The target is a bacterial endonuclease. Its site centers on a helix carrying acidic and hydrophobic side chains, an adjoining tyrosine-bearing loop and a basic stretch just beyond.

Target sequence: MPFHVYILRSESTNRFYIGQTQDLEERLVYHNANYSKSLRNRGPWHLVYKQGYSTRVEAVRRERQIKSWKDRDMIERLVRASR

Starting antibody Fv: VH: DVQLQESGPSLVKPSQTLSLTCSVTGDSFTSYGWSWIRKFPGNRLEYMGYVRRSGSAYYNPSLKSRISITRDTSKNQYYLDLNSVTTEDTATYYCANLLLEYWGQGTLVTVSA VL: DIVLTQSPATLSVTPGNSVSLSCRASQSVDDELHWYQQKSHESPRLLIKAADERVSGIPSRFSGSGSGTDFTLSINSVETEDFGMYFCQQRYSQPYTFGGGTKLEIK

Computed backbone of the complex, before any changes:
Amino acid sequence: MPFHVYILRSESTNRFYIGQTQDLEERLVYHNANYSKSLRNRGPWHLVYKQGYSTRVEAVRRERQIKSWKDRDMIERLVRASR
Amino acid sequence: DVQLQESGPSLVKPSQTLSLTCSVTGDSFTSYGWSWIRKFPGNRLEYMGYVRRSGSAYYNPSLKSRISITRDTSKNQYYLDLNSVTTEDTATYYCANLLLEYWGQGTLVTVSA
Amino acid sequence: DIVLTQSPATLSVTPGNSVSLSCRASQSVDDELHWYQQKSHESPRLLIKAADERVSGIPSRFSGSGSGTDFTLSINSVETEDFGMYFCQQRYSQPYTFGGGTKLEIK
Repeated sequence: MPFHVYILRSESTNRFYIGQTQDLEERLVYHNANYSKSLRNRGPWHLVYKQGYSTRVEAVRRERQIKSWKDRDMIERLVRASR
Repeated sequence: DVQLQESGPSLVKPSQTLSLTCSVTGDSFTSYGWSWIRKFPGNRLEYMGYVRRSGSAYYNPSLKSRISITRDTSKNQYYLDLNSVTTEDTATYYCANLLLEYWGQGTLVTVSA
Repeated sequence: DIVLTQSPATLSVTPGNSVSLSCRASQSVDDELHWYQQKSHESPRLLIKAADERVSGIPSRFSGSGSGTDFTLSINSVETEDFGMYFCQQRYSQPYTFGGGTKLEIK
């Protein structure tokens, strides 16, 4: 399952960030080094959800699905269910 | 302050394996990973791959069957092996940290008969 | 693979004048576009990360802008130490790629 959809939560703002990647460990380092404006200066960021997929297409589709909710409570339910 | 230095042969014959070492000093060590990049004649840069602190690696698909990136944490070194080289592999080779913030000086490797 | 096309390939400028260097991506890279400088006989140096954030120690005459597919590095009042190669790099999608570079040279 080389592709992942992941959700980060900001310690400082409690905001969620949803992404997909082939390399979750590298992306966490990258995002906490402020290499993206949307996450910049809102760290530290923690991983709170991940789901693996065999293809990039599947991971991208799931990422879009979760982003389309635009609903913090749905994201929180997903994160809690994944424990 | 992190310092990186590449070492290895400057001349390799076609079909042989190109092997380089990156030695890291001055930083203490919670580094998350280390990268190899090369610059061809004509100034084209290619991100070759990286090795994570855990020892697992990512390789550019253009090189995947020929490349190996490994590390030895006890020596604070990491390594590039590129198999079956041709003259098209002539380039300056750089090591760097994972995010390409600190770079070695580079070493020119020429592949020639 | 995401292709980054830099233009112009060579830019001749008299010191004191200002220039802009273009980087265009074959698909959106959001803001994950980074700029490197490489002077003769030196290693690349990170100048700008995330399209517009100057790295500590980089002079304020360097600035970056853009998002998505079109990005610009601007150098206000070019100094003689600025001549060399400039590369853009995306870290949005693997394999991570560099542009072909712009050579900044004295006019």

The prefixes H: and L: mark the binder's heavy and light chains, target residues have no prefix, and numbering is sequential along each chain. Every structure is modeled, and every binding outcome is a prediction drawn from it rather than a measurement. Each variant is built on and compared with the reference, the best design so far.

The first swap, H:L98I, alters a CDR-H3 leucine resting on E26 and V29. With it, the binder likely ranks alongside the reference. Isoleucine keeps only E26, and H:Y32 also leaves V29, suggesting that some packing there is dispensable.

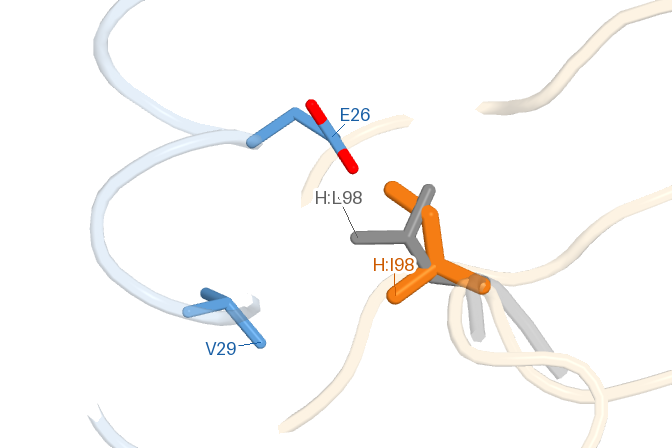
H:L98I beside E26 and V29, with the old side chain gray, the new one orange and target residues blue. The close-ups each come from a single predicted structure, whose polar contacts are dashed; a bond that most other predictions lack is treated as absent in the text.

L:Q94Y replaces a CDR-L3 glutamine that grazes Q22, D23 and R56. The predicted hold is neither firmer nor looser. Tyrosine settles against Q22 and the heavy chain gains contacts with D23 and E25, without evident benefit.

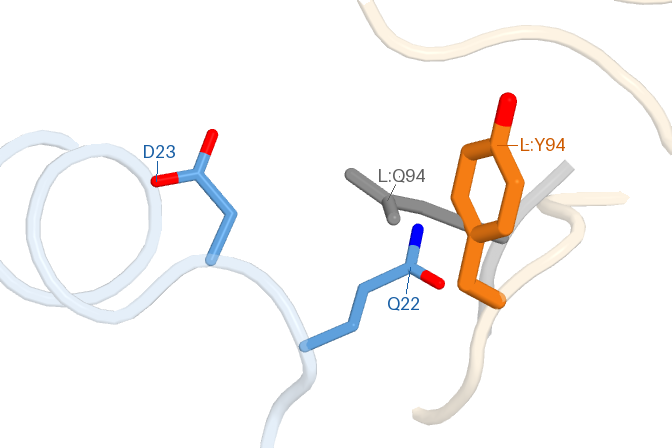
L:Q94Y beside Q22 and D23.

H:Y50Q, H:S54T and H:L98R come together. The tyrosine hydrogen-bonds to D23 and lies against E26, the serine brushes E25, and the leucine covers E26 and V29. The swaps produce no net change in modeled binding. Glutamine bonds to E26 and arginine pairs with E25 and E26, while threonine makes no lasting contact. The new polar links may merely offset lost packing.

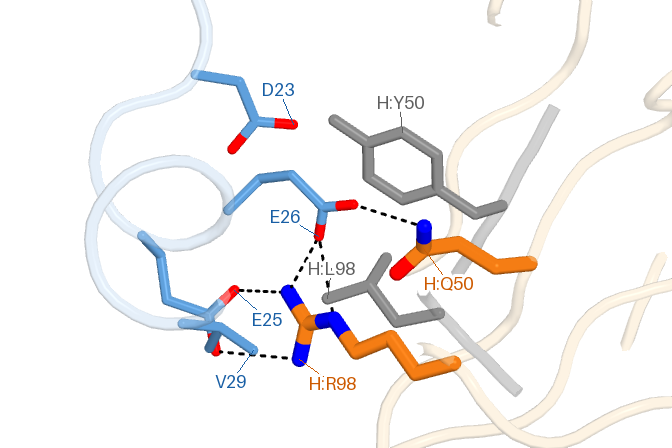
H:L98R and H:Y50Q among D23, E25, E26 and V29.

L:R91W changes a CDR-L3 arginine that forms a salt bridge with E26, bonds through its backbone to R27 and leans on Y30. The swap is predicted to impair binding. No reliable pose emerges, but lost charge pairing and added bulk are plausible causes.

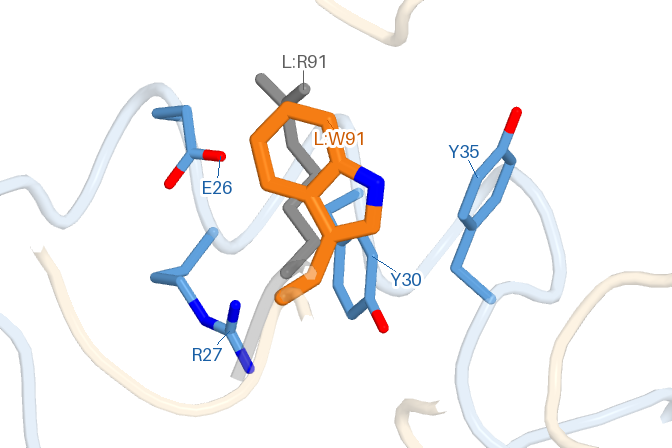
L:R91W with E26, R27, Y30 and Y35.

L:E32V replaces a CDR-L1 glutamate that pairs with R27 and hydrogen-bonds to Y30. In the model it seems to help binding, and the variant becomes the reference. Valine keeps only the packing against Y30, while CDR-L3 gains hydrogen bonds to Q20 and Q22. The benefit may come from that neighboring loop settling differently.

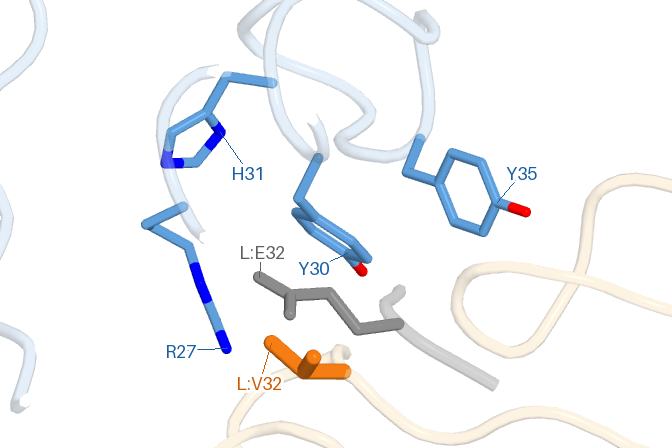
L:E32V near R27 and Y30.

H:S54G and L:S93N remove serines that hydrogen-bond to E25 and Q22, respectively. Relative to the reference, the pair is expected to bind worse. Glycine releases E25, asparagine turns to Q20 and R56, and the neighboring CDR-L3 bonds to Q20 and Q22 disappear. Either swap could be responsible.

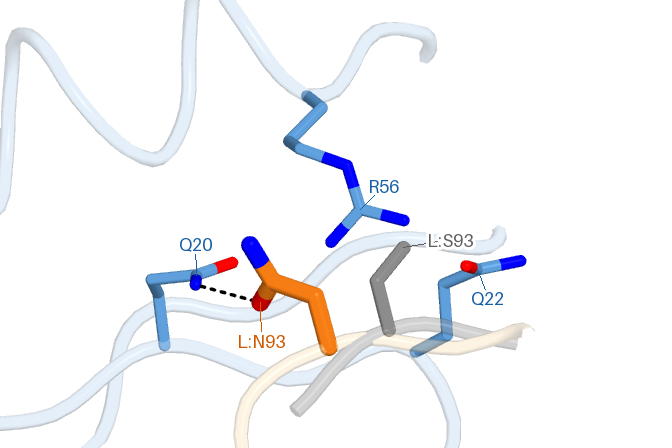
L:S93N with Q20, Q22 and R56.

L:E53D shortens a CDR-L2 acid that forms a salt bridge with R40. The binder is predicted to rank above the reference, and the swap is kept. Aspartate preserves the bridge and no contact is added, so the contacts leave the gain unexplained.

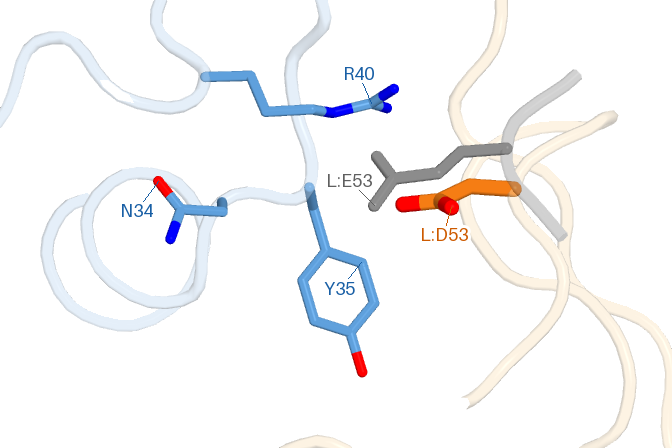
L:E53D near N34, Y35 and R40.

L:K49Y alters a framework lysine that bonds to the A33 backbone and lies against Y35. Judged against the reference, the computed hold is looser. Tyrosine still meets Y35, but the backbone bond is gone and L:H34 loses Y35, which may account for the decline.

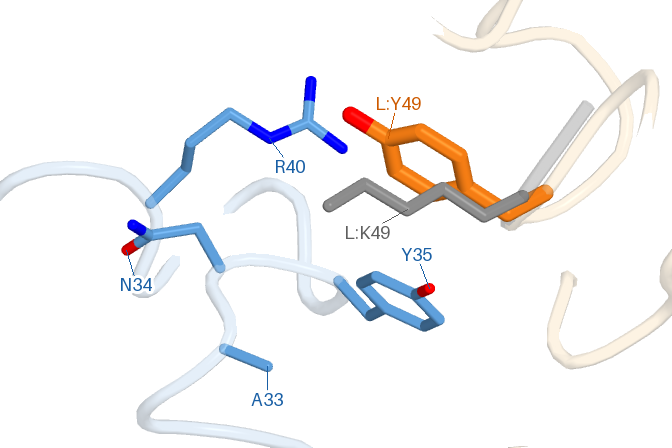
L:K49Y with A33, N34, Y35 and R40.

L:D52L and L:Y96L replace an aspartate paired with K37 and a tyrosine hydrogen-bonded to E26 and R27. Together they produce a predicted loss in binding. Neither leucine can make those polar links, and neither packs firmly in compensation, though their separate costs are unknown.

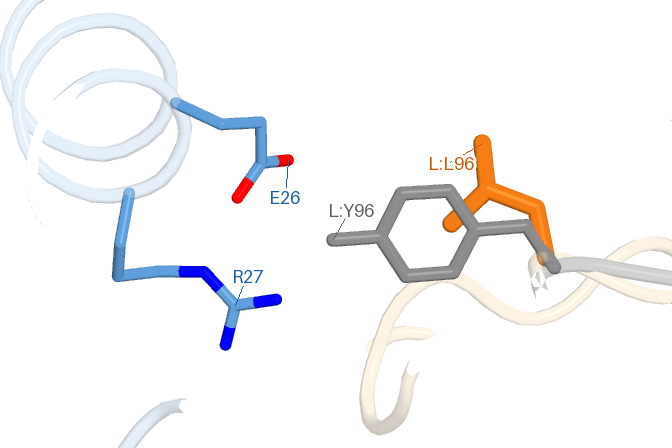
L:Y96L beside E26 and R27.

H:E101A and L:Q94L change a glutamate hydrogen-bonded to Y35 and a glutamine now resting on Q22. The pair boosts modeled binding and is carried forward. Alanine only skims Y35, while leucine retains both the packing and the backbone bond to Q22. Removing a charge beside the aromatic ring might lower the cost of shedding water, but neither swap is tested alone.

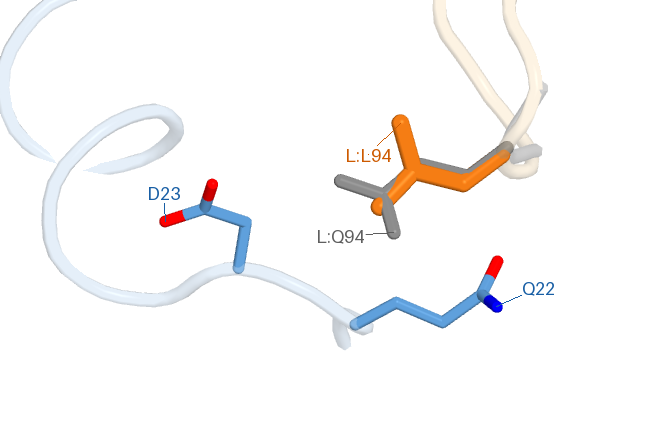
L:Q94L beside Q22 and D23.

L:K49Y is tried in this new reference, where the lysine bonds to the N34 backbone and touches Y35. In the model it seems to hurt binding. Tyrosine keeps only Y35, again suggesting an uncompensated loss of the backbone bond.

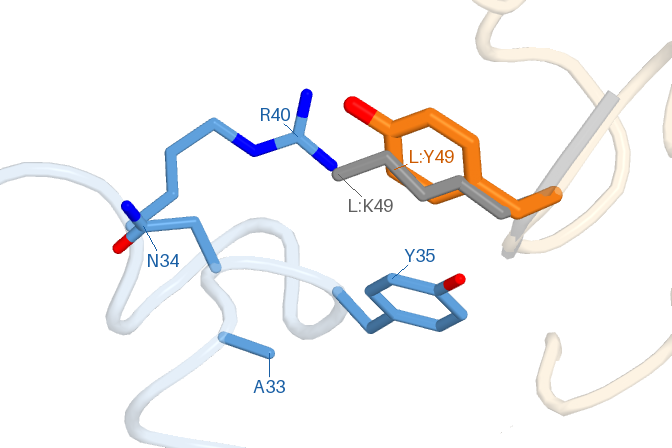
L:K49Y amid A33, N34, Y35 and R40.

H:R52K, L:D31W and L:Y92E alter an arginine paired with D23, an aspartate grazing Y30 and K37, and a tyrosine that bonds to Q20 and lies on R56. This variant is expected to bind far worse. Lysine pairs with D23 and E25, and tryptophan covers S36 through S38, but glutamate abandons Q20 and R56, and H:R53 and H:S54 lose their bonds to E25. The broken hydrogen bonds may outweigh the added contacts.

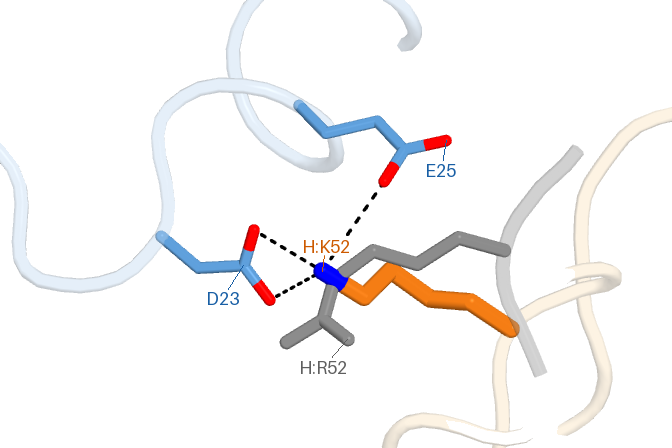
H:R52K facing D23 and E25.

H:Y32M, at a tyrosine resting on V29, is combined with H:R52K, at the arginine paired with D23. The binder likely ranks alongside the reference. Both new residues keep those contacts. Lysine thus appears tolerable, which points to the light-chain swaps as the likelier cause of the preceding loss.

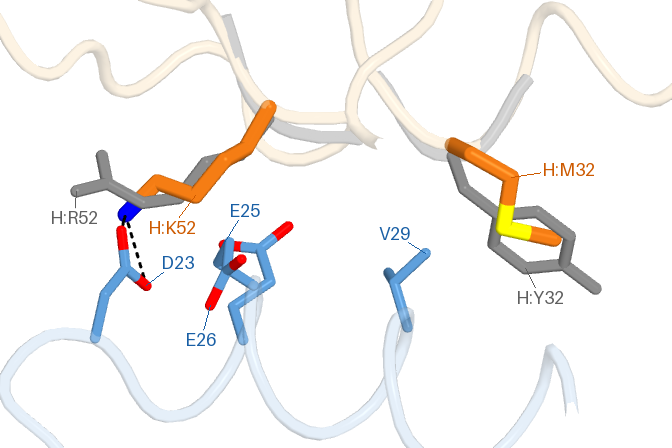
H:R52K and H:Y32M with D23, E25, E26 and V29.

H:Y32N, L:V32E and L:L94N change residues lying against V29, Y30 and Q22, respectively. The predicted hold is about as firm as the reference's. The asparagines let go of V29 and Q22, while the restored glutamate regains R27. These effects may cancel, so valine's earlier advantage need not apply in every setting.

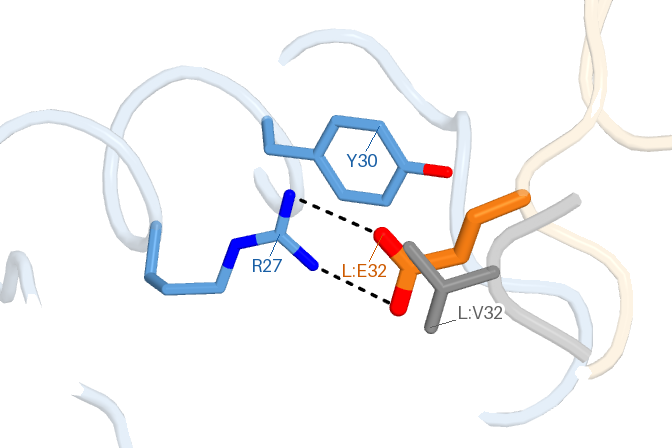
L:V32E near R27 and Y30.

H:Y50E, H:L99F and L:R91L replace the tyrosine on D23 and E26, a leucine nestled among V29, Y30 and Y35, and the arginine paired with E26. They produce a large loss in predicted binding, and no dependable pose is found. Adding an acid and removing a base beside the acidic patch is plausibly repulsive, and phenylalanine may crowd its site.

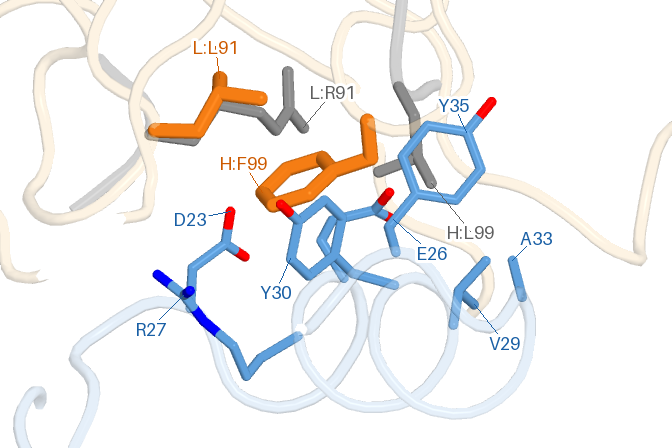
H:L99F and L:R91L with target residues including E26, V29, Y30 and Y35.

H:L98H returns to the leucine on E26 and V29. The swap impairs computed binding. Histidine touches both residues, while H:Y32 loses V29. That contact also vanishes harmlessly with isoleucine, so the cost may instead lie in burying a polar ring.

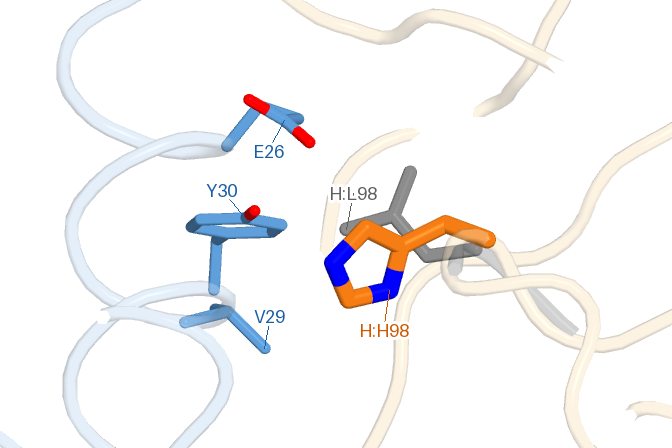
H:L98H beside E26, V29 and Y30.

H:T30S, L:K49Y and L:Y96S change a threonine with no lasting target contact, the lysine on N34 and Y35, and the tyrosine bonded to E26 and R27. In the model they seem to help binding, and all three are kept. Neither serine engages the target, but L:Y49 now bonds to the Y30 backbone and nests among Y30, A33, Y35 and L39. H:N97 and H:A101 also engage Y35, while the salt bridges to K37 and R40 lapse. Since L:K49Y alone is twice unfavorable, its companions probably permit a different fit, perhaps through the room left by L:Y96S.

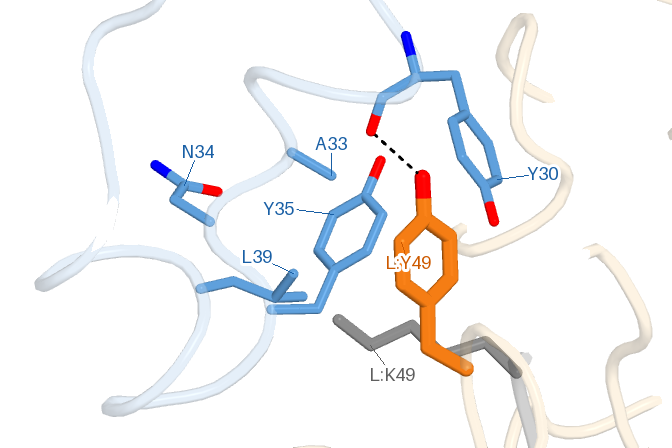
L:K49Y among Y30, A33, N34, Y35 and L39.

This last variant is the best overall, predicted to bind far better than the start, with a confidently modeled interface. It carries H:T30S, H:E101A, L:E32V, L:K49Y, L:E53D, L:Q94L and L:Y96S.

Final sequence: VH: DVQLQESGPSLVKPSQTLSLTCSVTGDSFSSYGWSWIRKFPGNRLEYMGYVRRSGSAYYNPSLKSRISITRDTSKNQYYLDLNSVTTEDTATYYCANLLLAYWGQGTLVTVSA VL: DIVLTQSPATLSVTPGNSVSLSCRASQSVDDVLHWYQQKSHESPRLLIYAADDRVSGIPSRFSGSGSGTDFTLSINSVETEDFGMYFCQQRYSLPSTFGGGTKLEIK

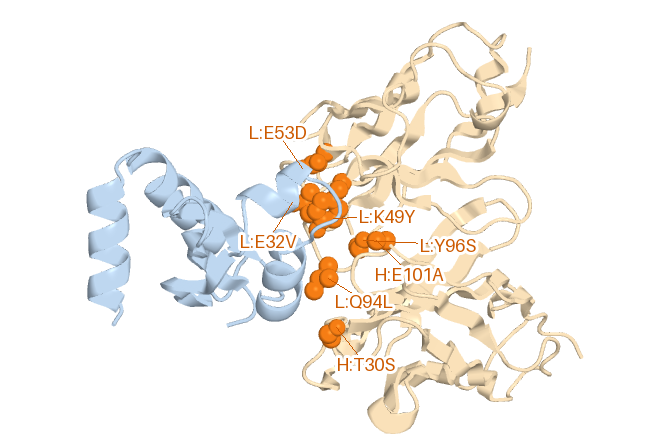
The final complex, with the target pale blue, the binder pale orange and side chains that differ from the start as orange spheres.

The predictions favor a largely nonpolar center over V29, Y30 and Y35, supplied by aliphatic H:L98, H:L99 and L:V32, with a small H:A101 alongside. Tyrosine at L:49 extends that center only in a setting where it can nest and hydrogen-bond. The acidic patch suits positive charges and hydrogen-bond donors: L:R91 for E26, arginine or lysine at H:52 for D23, and the hydroxyls of H:Y50 and H:S54 for D23 and E25. At the rim, L:Y92, L:S93 and the backbone of L:94 bond to Q20, Q22 and R56, while a short acid at L:53 meets the basic stretch, ending up paired with R42.

The predictions disfavor hydrophobic replacements for L:R91, histidine at H:98, L:K49Y on its own, and combinations that strip the hydrogen bonds to E25 and Q20. H:32 and the side chain at L:94 appear more forgiving, and extra contacts alone do not ensure better predicted binding.